The target is an SIS domain-containing protein with this sequence: MPTLLTDLTQCKTFGEFTKAYANALAQSYNLILMPALEAAIQALEKCFQSEKTRLFLIGNGGSVSVASHFQYEVNHRLKVAYPHARAFNLCGNPETVSYISHASGFENVFLEQLERQAHKGDLLFAFSVTGNDQNILKACQWAKANKVLILGVSGYDGGKLKELADIPLHIPTPKPHYDITIDLFQVLTHSISCYLDRGLQR

The starting design is a 78-residue minibinder: SLAEYYAKQNKQFAKNFLRFAARYADGDEEELEEFAEQFFDIFKKNGYFTDEEIDDLFDDFDRDFGGDGLFRRFRRRR

Folding the sequences together gives this model.
């Protein structure tokens, strides 16, 4: 399906490369389905307006940085507009991640934290470049069985996460462009914060 | 074509999302209607679906979830 037309390997200078890189970001970002974006913002705003619902964030590798930064955006940047908003980055406690990995296996690091903290009606915001990370999928399967809404962000062909998510936010990027994909995850979450905040720009 | 691809993807997304919304509303028709109005107003206003596609979506929903006409104003007029 739609792929980037720009071949970054053909750029001869850094200037050509970095400008082509920026064009590739825009091209891939514009492929996100508009209805998916609208559904996601409705779900997030409803969550942030509620005193009872929580947002949980999961991801691996570079997606940990996206999850960590969005937790900061929700809990601090958006606190005036949404004083009840509460985001919980399940990637952010190395003691817990290492303990669960050792005791139960890496595939369980997000699942076991969700089982203890999440309730019906909460949101799970999951980030996976491939859409096929087992620890992400296992957590999402639990979320689906327990009426926790899944916002699933994926790159490449979307993998199994695209199929499993209640609201799939698929950014079609060609393999192996991991860097572009992670950047676009950050663009997405920043644009959400900017949109909801309206005036608290950095 | 790219337009045909997005039309197919948008239709499938809307079908899955409506079924999900019905499960989460858990019989609260007012909550389902309010949420769906915001969503399908955006779809209809921006041309993501034809009137026939909207009718088909709501016929499928009424069959599957026992709706009573909550979405009648989004269907084609007679």
């Amino acid at each position: 399906m739609p792929t980037l037309l720009t071949d970054l390997t053909q750029c001869k200078t850094f200037g050509e490369f970095t400008k082509a890189y920026a064009n590739a970001l825009a091209q891939s970002y514009n492929l996100i389905l508009m209805p998916a974006l609208e559904a996601a913002i409705q779900a997030l705003e409803k969550c942030f307006q509620s005193e009872k619902t929580r947002l949980f964030l999961i991801g691996n590798g570079g997606s940990v940085s996206v999850a960590s930064h969005f937790q900061y955006e929700v809990n601090h940047r958006l606190k005036v507009a949404y004083p009840h908003a509460r985001a919980f980055n399940l990637c952010g406690n190395p003691e817990t991640v290492s303990y669960i990995s050792h005791a139960s296996g890496f595939e369980n690091v997000f699942l076991e934290q969700l089982e203890r903290q999440a309730h019906k009606g909460d949101l799970l915001f999951a980030f996976s470049v491939t859409g096929n990370d087992q620890n992400i999928l296992k957590a999402c399967q639990w979320a689906k069985a327990n009426k926790v809404l899944i916002l699933g962000v994926s790159g490449y062909d979307g993998g199994k996460l695209k199929e499993l998510a209640d609201i799939p936010l698929h950014i079609p990027t060609p393999k192996p462009h991991y860097d572009i994909t992670i950047d676009l995850f950050q663009v997405l979450t920043h644009s959400i914060s900017c949109y909801l905040d309206r005036g608290l720009q950095r | 074509s790219l337009a045909e691809y997005y039309a197919k993807q948008n239709k499938q997304f809307a079908k899955n999302f409506l079924r999900f919304a019905a499960r989460y509303a858990d019989g609260d028709e007012e909550e389902l209607e309010e949420f769906a109005e915001q969503f399908f107003d955006i779809f209809k206003k921006n041309g993501y679906f034809t009137d026939e596609e909207i009718d088909d979506l709501f016929d499928d929903f009424d069959r599957d979830f026992g709706g009573d006409g909550l979405f009648r104003r989004f269907r084609r007029r007679r």

The structures and binding effects described here all come from computation, and none has been measured.

The binder's first helix lies along the target. Its Y6, Q9 and N10 meet target L31, L33 and P35, respectively, and its F13 rests against target P35, A36 and P168. Farther along, binder F20 covers target L149 and D166, and binder Y24 meets target K147. From the second helix and the following loop, binder F39, I42, F43 and Y48 touch the target between M34 and A39. Each candidate is made from, and compared with, the best design so far, called the template.

What does F35Y do in the binder's second helix?

Predicted binding is greatly improved. Neither ring makes steady contact with the target, so direct contacts do not explain the gain. Elsewhere, binder F20 reaches target I167 and binder R23 hydrogen-bonds to the backbone of target K144, while binder F17 and F39 lose contacts. The added hydroxyl may alter how the helices settle. This candidate becomes the template.

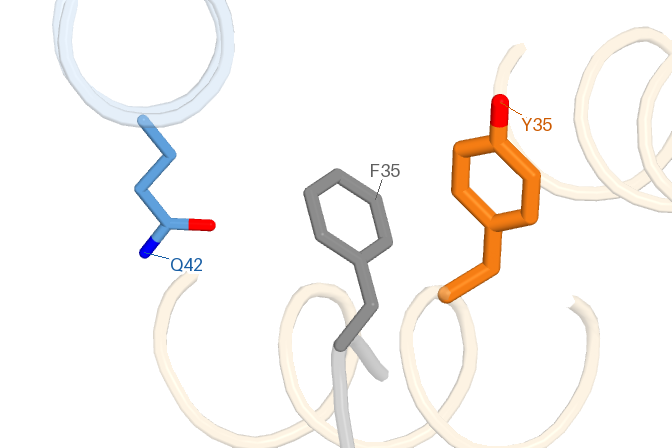
F35Y near target Q42, with the old side chain in gray, the new one in orange and the target in blue. The close-ups each come from a single predicted structure, whose polar contacts are dashed; the discussion ignores those that don't recur across predictions.

How does R23A+I42K fare?

Computed binding goes down sharply, and the candidate has no reliable placement on the target. In the template, binder R23 forms a salt bridge with target D166, and binder I42 lies against target P35, E38, A39 and Q42. Alanine cannot keep that bridge, and lysine brings charge to a partly nonpolar patch. Either could be responsible.

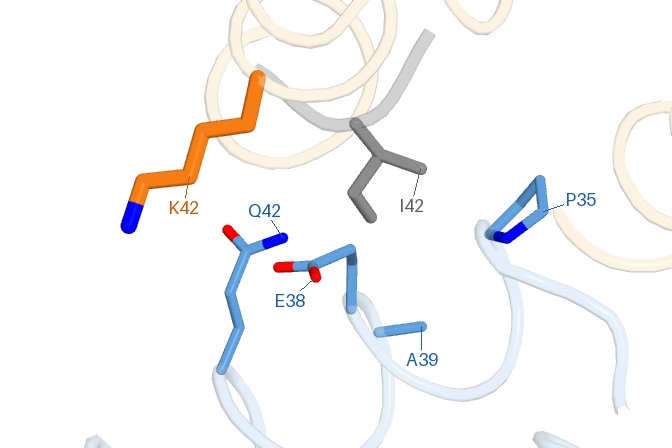
I42K beside target P35, E38, A39 and Q42.

What happens with N10R+F20E?

The pair is expected to hurt badly, leaving the bound arrangement uncertain. Binder N10 normally touches target P35, while binder F20 covers target L149, D166 and I167. Glutamate there would replace a hydrophobic ring with a negative charge beside an aspartate, a plausible penalty, though the arginine may also contribute.

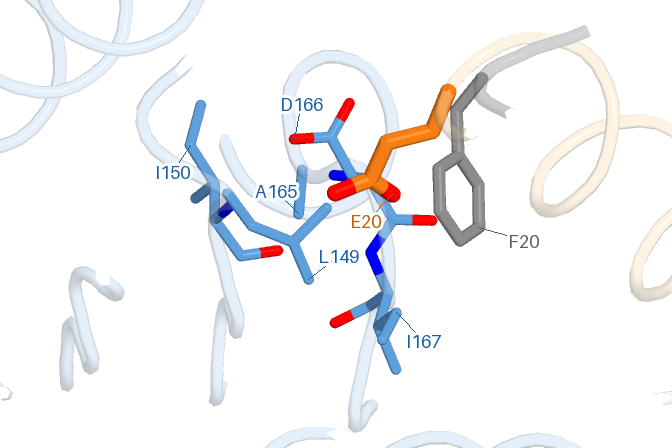
F20E, laid onto the template's pose, with target L149, D166 and I167.

And with F20D+R23K?

Predicted binding is far lower, again without a dependable pose. Lysine keeps the positive charge of binder R23, though perhaps not its hydrogen bond to target K144. Aspartate probably suits the surface around target L149 and D166 as poorly as glutamate, but the two mutations are not tested separately.

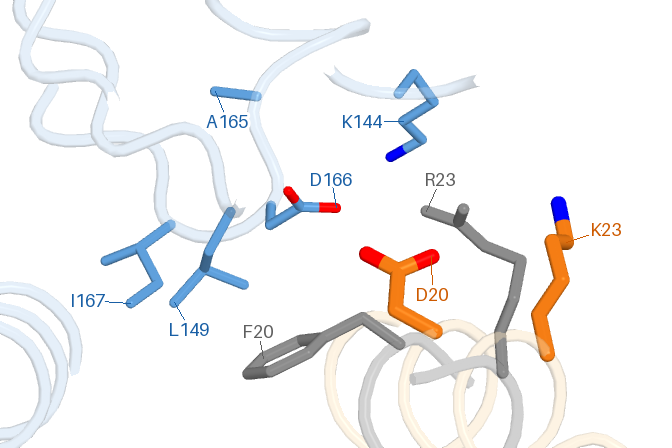
F20D+R23K near target K144, L149, D166 and I167.

What is the effect of Q38E?

This candidate is expected to be a much weaker binder. Binder Q38 touches target Q42, and glutamate keeps that contact while adding a hydrogen bond to it and a salt bridge to target K46. However, binder E34 loses its own bridge to K46, binder F20 leaves target I167, and binder R23 loses its hydrogen bond to target K144. The new polar contacts may come at the expense of more useful ones.

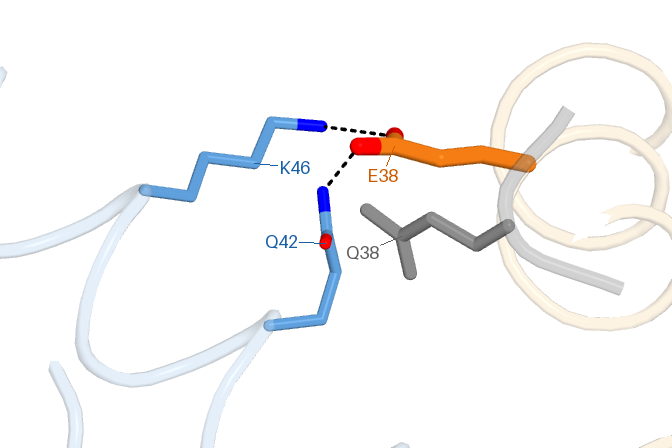
Q38E with target Q42 and K46.

Where does R23Q+I42H lead?

Computed binding falls steeply, and no trustworthy complex emerges. Glutamine gives up the charge that pairs with target D166, while histidine sets a more polar ring where isoleucine meets target P35 and A39. As in R23A+I42K, both positions change together, so their effects cannot be separated.

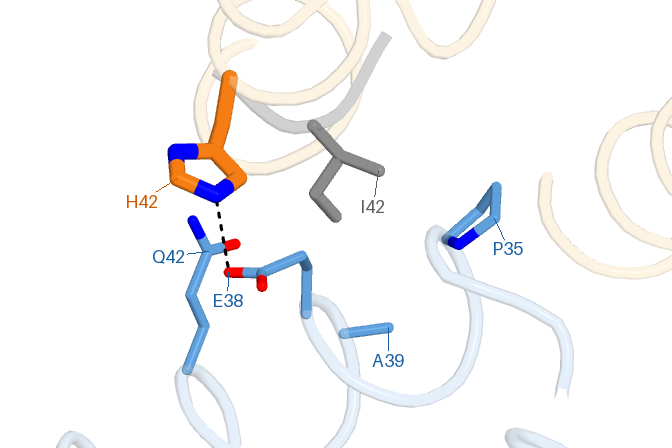
I42H beside target P35, E38, A39 and Q42.

What comes of Y24W+E34A?

Predicted binding is about unchanged, and the template stays. Binder Y24 hydrogen-bonds to target D166 and the backbone of V148. Tryptophan loses those bonds but still lies against target K147, V148 and L149, with a backbone hydrogen bond to K147. Alanine drops the salt bridge to target K46, while binder Q38 gains a hydrogen bond to target Q42. Gains and losses may roughly cancel.

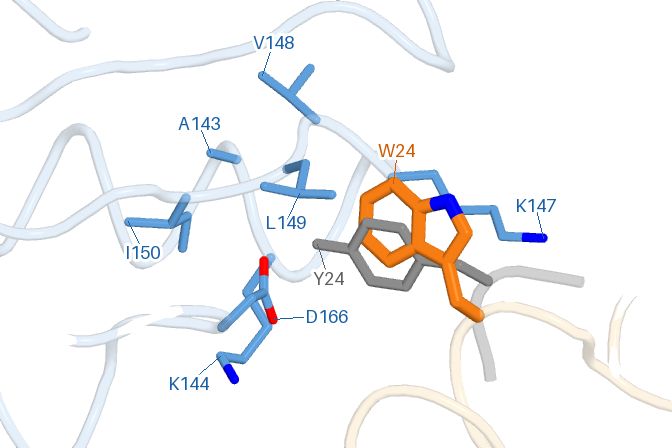
Y24W among target K147, V148, L149 and D166.

How does the design respond to F13D+E34Q?

These mutations are expected to hurt severely, and the binder's position becomes uncertain. Binder F13 occupies a nonpolar patch of target P35, A36, A39 and P168, an unfavorable place for a short, charged aspartate. That is the likelier cause, since the previous candidate tolerates losing the salt bridge from binder E34.

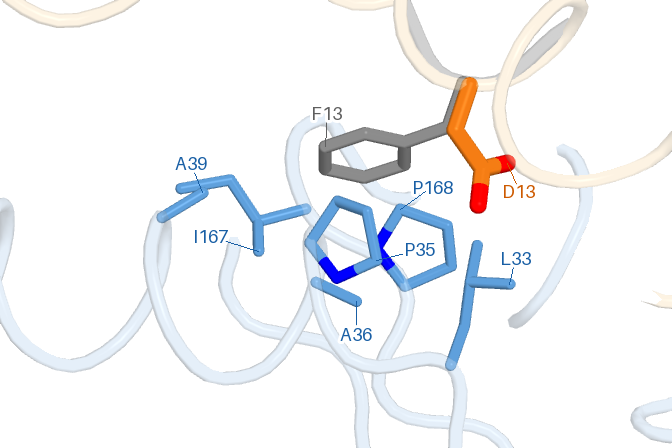
F13D, laid onto the template's pose, with target P35, A36, A39 and P168.

What does Q9E+R23N do?

Computed binding goes up, and both mutations enter the template. Binder E9 keeps the contact with target L33 and adds a salt bridge to target K162. Binder N23 only grazes target K144 and K147, giving up arginine's bridge to D166 but also removing a positive charge near K144. Either mutation could supply the gain. Arginine is dispensable here, which casts more suspicion on its partner mutations in the earlier pairs.

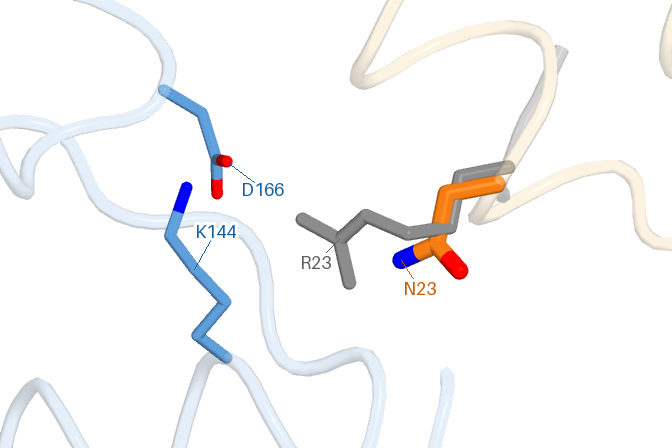
R23N near target K144 and D166.

How does F17I fare?

Predicted binding is greatly reduced. Binder F17 only brushes target A39, and isoleucine makes similarly faint contact with target D166 and I167. Elsewhere, binder Y6 loses its contact with target L31, and binder Q38 and D41 lose hydrogen bonds to target Q42. The ring may support the binder's own helix packing and so position other residues.

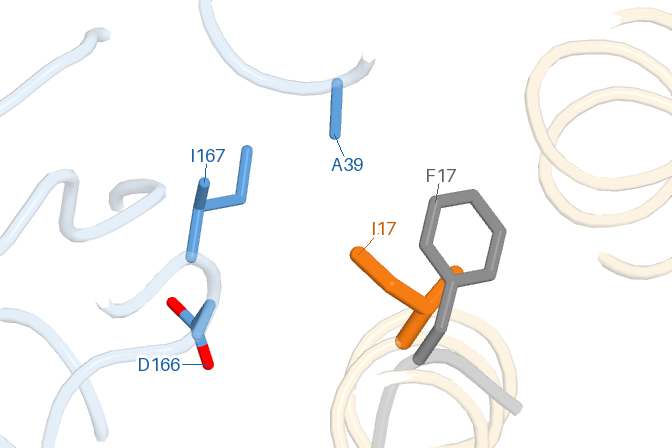
F17I near target A39, D166 and I167.

What about N10Y+K44L?

The result is expected to be a far weaker binder. Tyrosine keeps asparagine's contact with target P35 and adds L33, while binder position 44 has no lasting target contact before or after. Binder Y6 parts from target L31, and binder D41 loses its bond to target Q42, but the contacts do not clearly explain so large a drop.

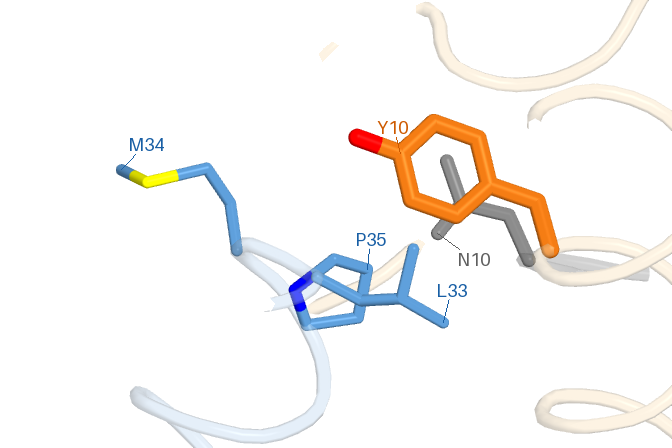
N10Y beside target L33, M34 and P35.

And N10Y+F49Y?

Computed binding goes down. Binder Y10 again reaches target L33 and now hydrogen-bonds to the backbone of M34. In the binder's loop, Y49 touches target P35, where phenylalanine has no steady contact. Meanwhile, binder F13 trades target A39 and I167 for L33, suggesting that added bulk around P35 displaces a useful ring.

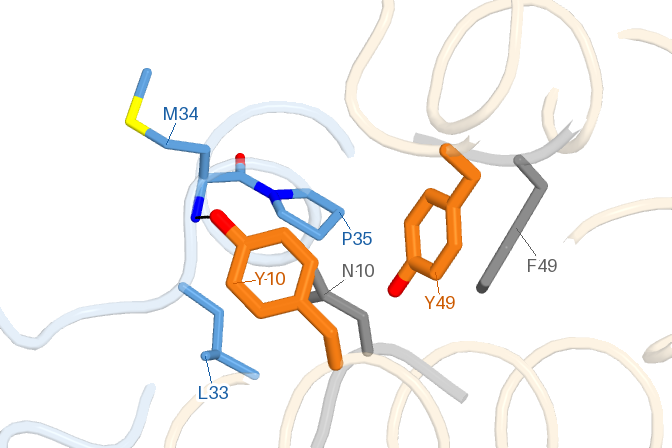
N10Y+F49Y around target L33, M34 and P35.

What follows from F49Y+E53D?

Predicted binding is reduced. Binder Y49 again meets target P35, and binder F13 again loses target A39 and I167. Position 53, in the binder's third helix, makes no steady target contact with either side chain. The repeated pattern points toward F49Y, although it is never tested alone.

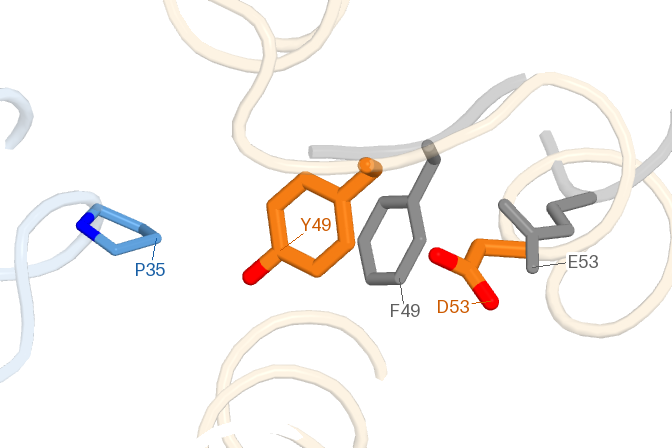
F49Y+E53D with target P35.

How does F20A+F49Y turn out?

It is expected to hurt a great deal. Alanine retains contact with target D166 but cannot reach L149 or I167, and binder Y49 once more touches target P35. The drop exceeds those of the other F49Y candidates, suggesting that binder position 20 needs hydrophobic bulk and that merely avoiding charge is not enough.

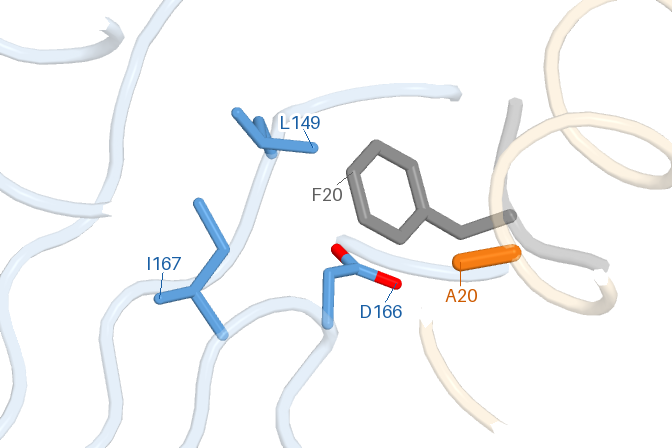
F20A with target L149, D166 and I167.

What happens with E9N+Q38W?

This candidate is expected to be a stronger binder and becomes the template. Binder W38 keeps glutamine's hydrogen bond to target Q42 and spreads over target A39, A43, L149 and I167. Binder N9 still touches target L33 but loses the bridge to K162, while binder E31 gains one to target K120. Tryptophan's broad nonpolar contact is the likeliest source of the gain, though it is not isolated.

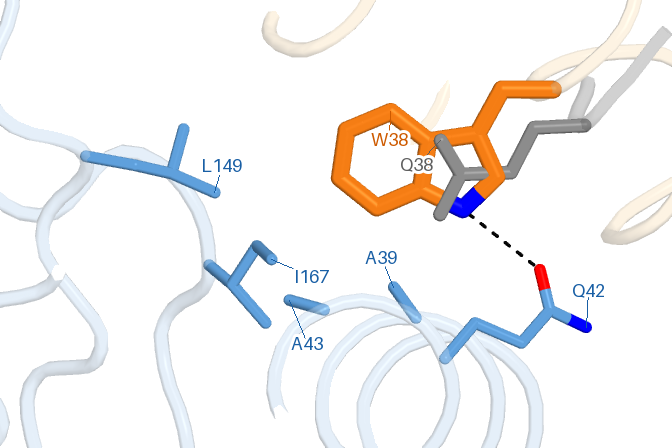
Q38W among target A39, Q42, A43, L149 and I167.

What does N10Y do on its own?

Predicted binding stays about the same, so asparagine is kept. Tyrosine adds target L33 to the existing P35 contact, and binder N9 gains a hydrogen bond to target K162, but binder Y5 loses its packing against target L31. The earlier losses with N10Y may therefore reflect its partner mutations or the different template.

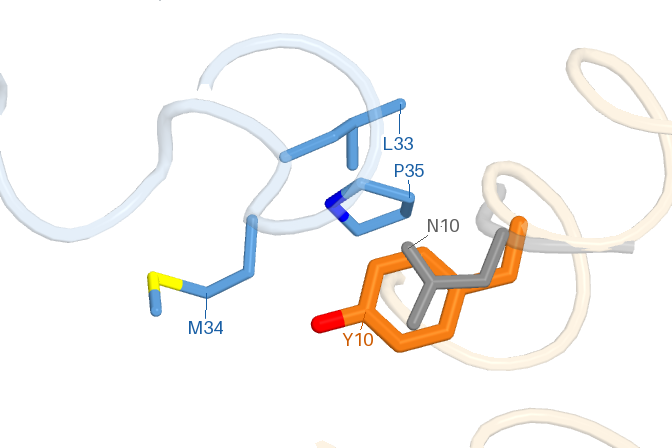
N10Y with target L33, M34 and P35.

The best design carries Q9N+R23N+F35Y+Q38W, and its predicted binding is greatly improved over the start: SLAEYYAKNNKQFAKNFLRFAANYADGDEEELEEYAEWFFDIFKKNGYFTDEEIDDLFDDFDRDFGGDGLFRRFRRRR

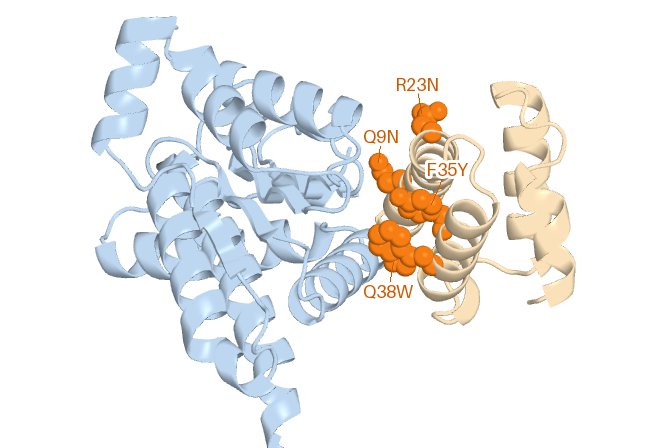
The final complex, with the target in pale blue, the binder in pale orange and side chains that differ from the start as orange spheres.

What does this target want from a binder?

The predictions favor large hydrophobic side chains across target P35, A36, A39, L149, I167 and P168. Binder F13, F20 and W38 supply the rings, supported by I42, F43 and Y48 around target P35. At the edges, binder Y5 and Y6 meet target L31, an aromatic residue at binder position 24 lies against target K147, and acidic binder D26 and E31 pair with target K147 and K120. Asparagine is accommodated at binder positions 9, 10 and 23.

The predictions also favor binder Y35 and F17, despite their scant direct contact. They disfavor glutamate at binder position 38 and, on evidence from paired mutations, small or acidic residues at 13 and 20, lysine or histidine at 42, and tyrosine at 49. An added hydrogen bond or salt bridge is no assurance of better computed binding, especially when existing hydrophobic contacts are lost along the way.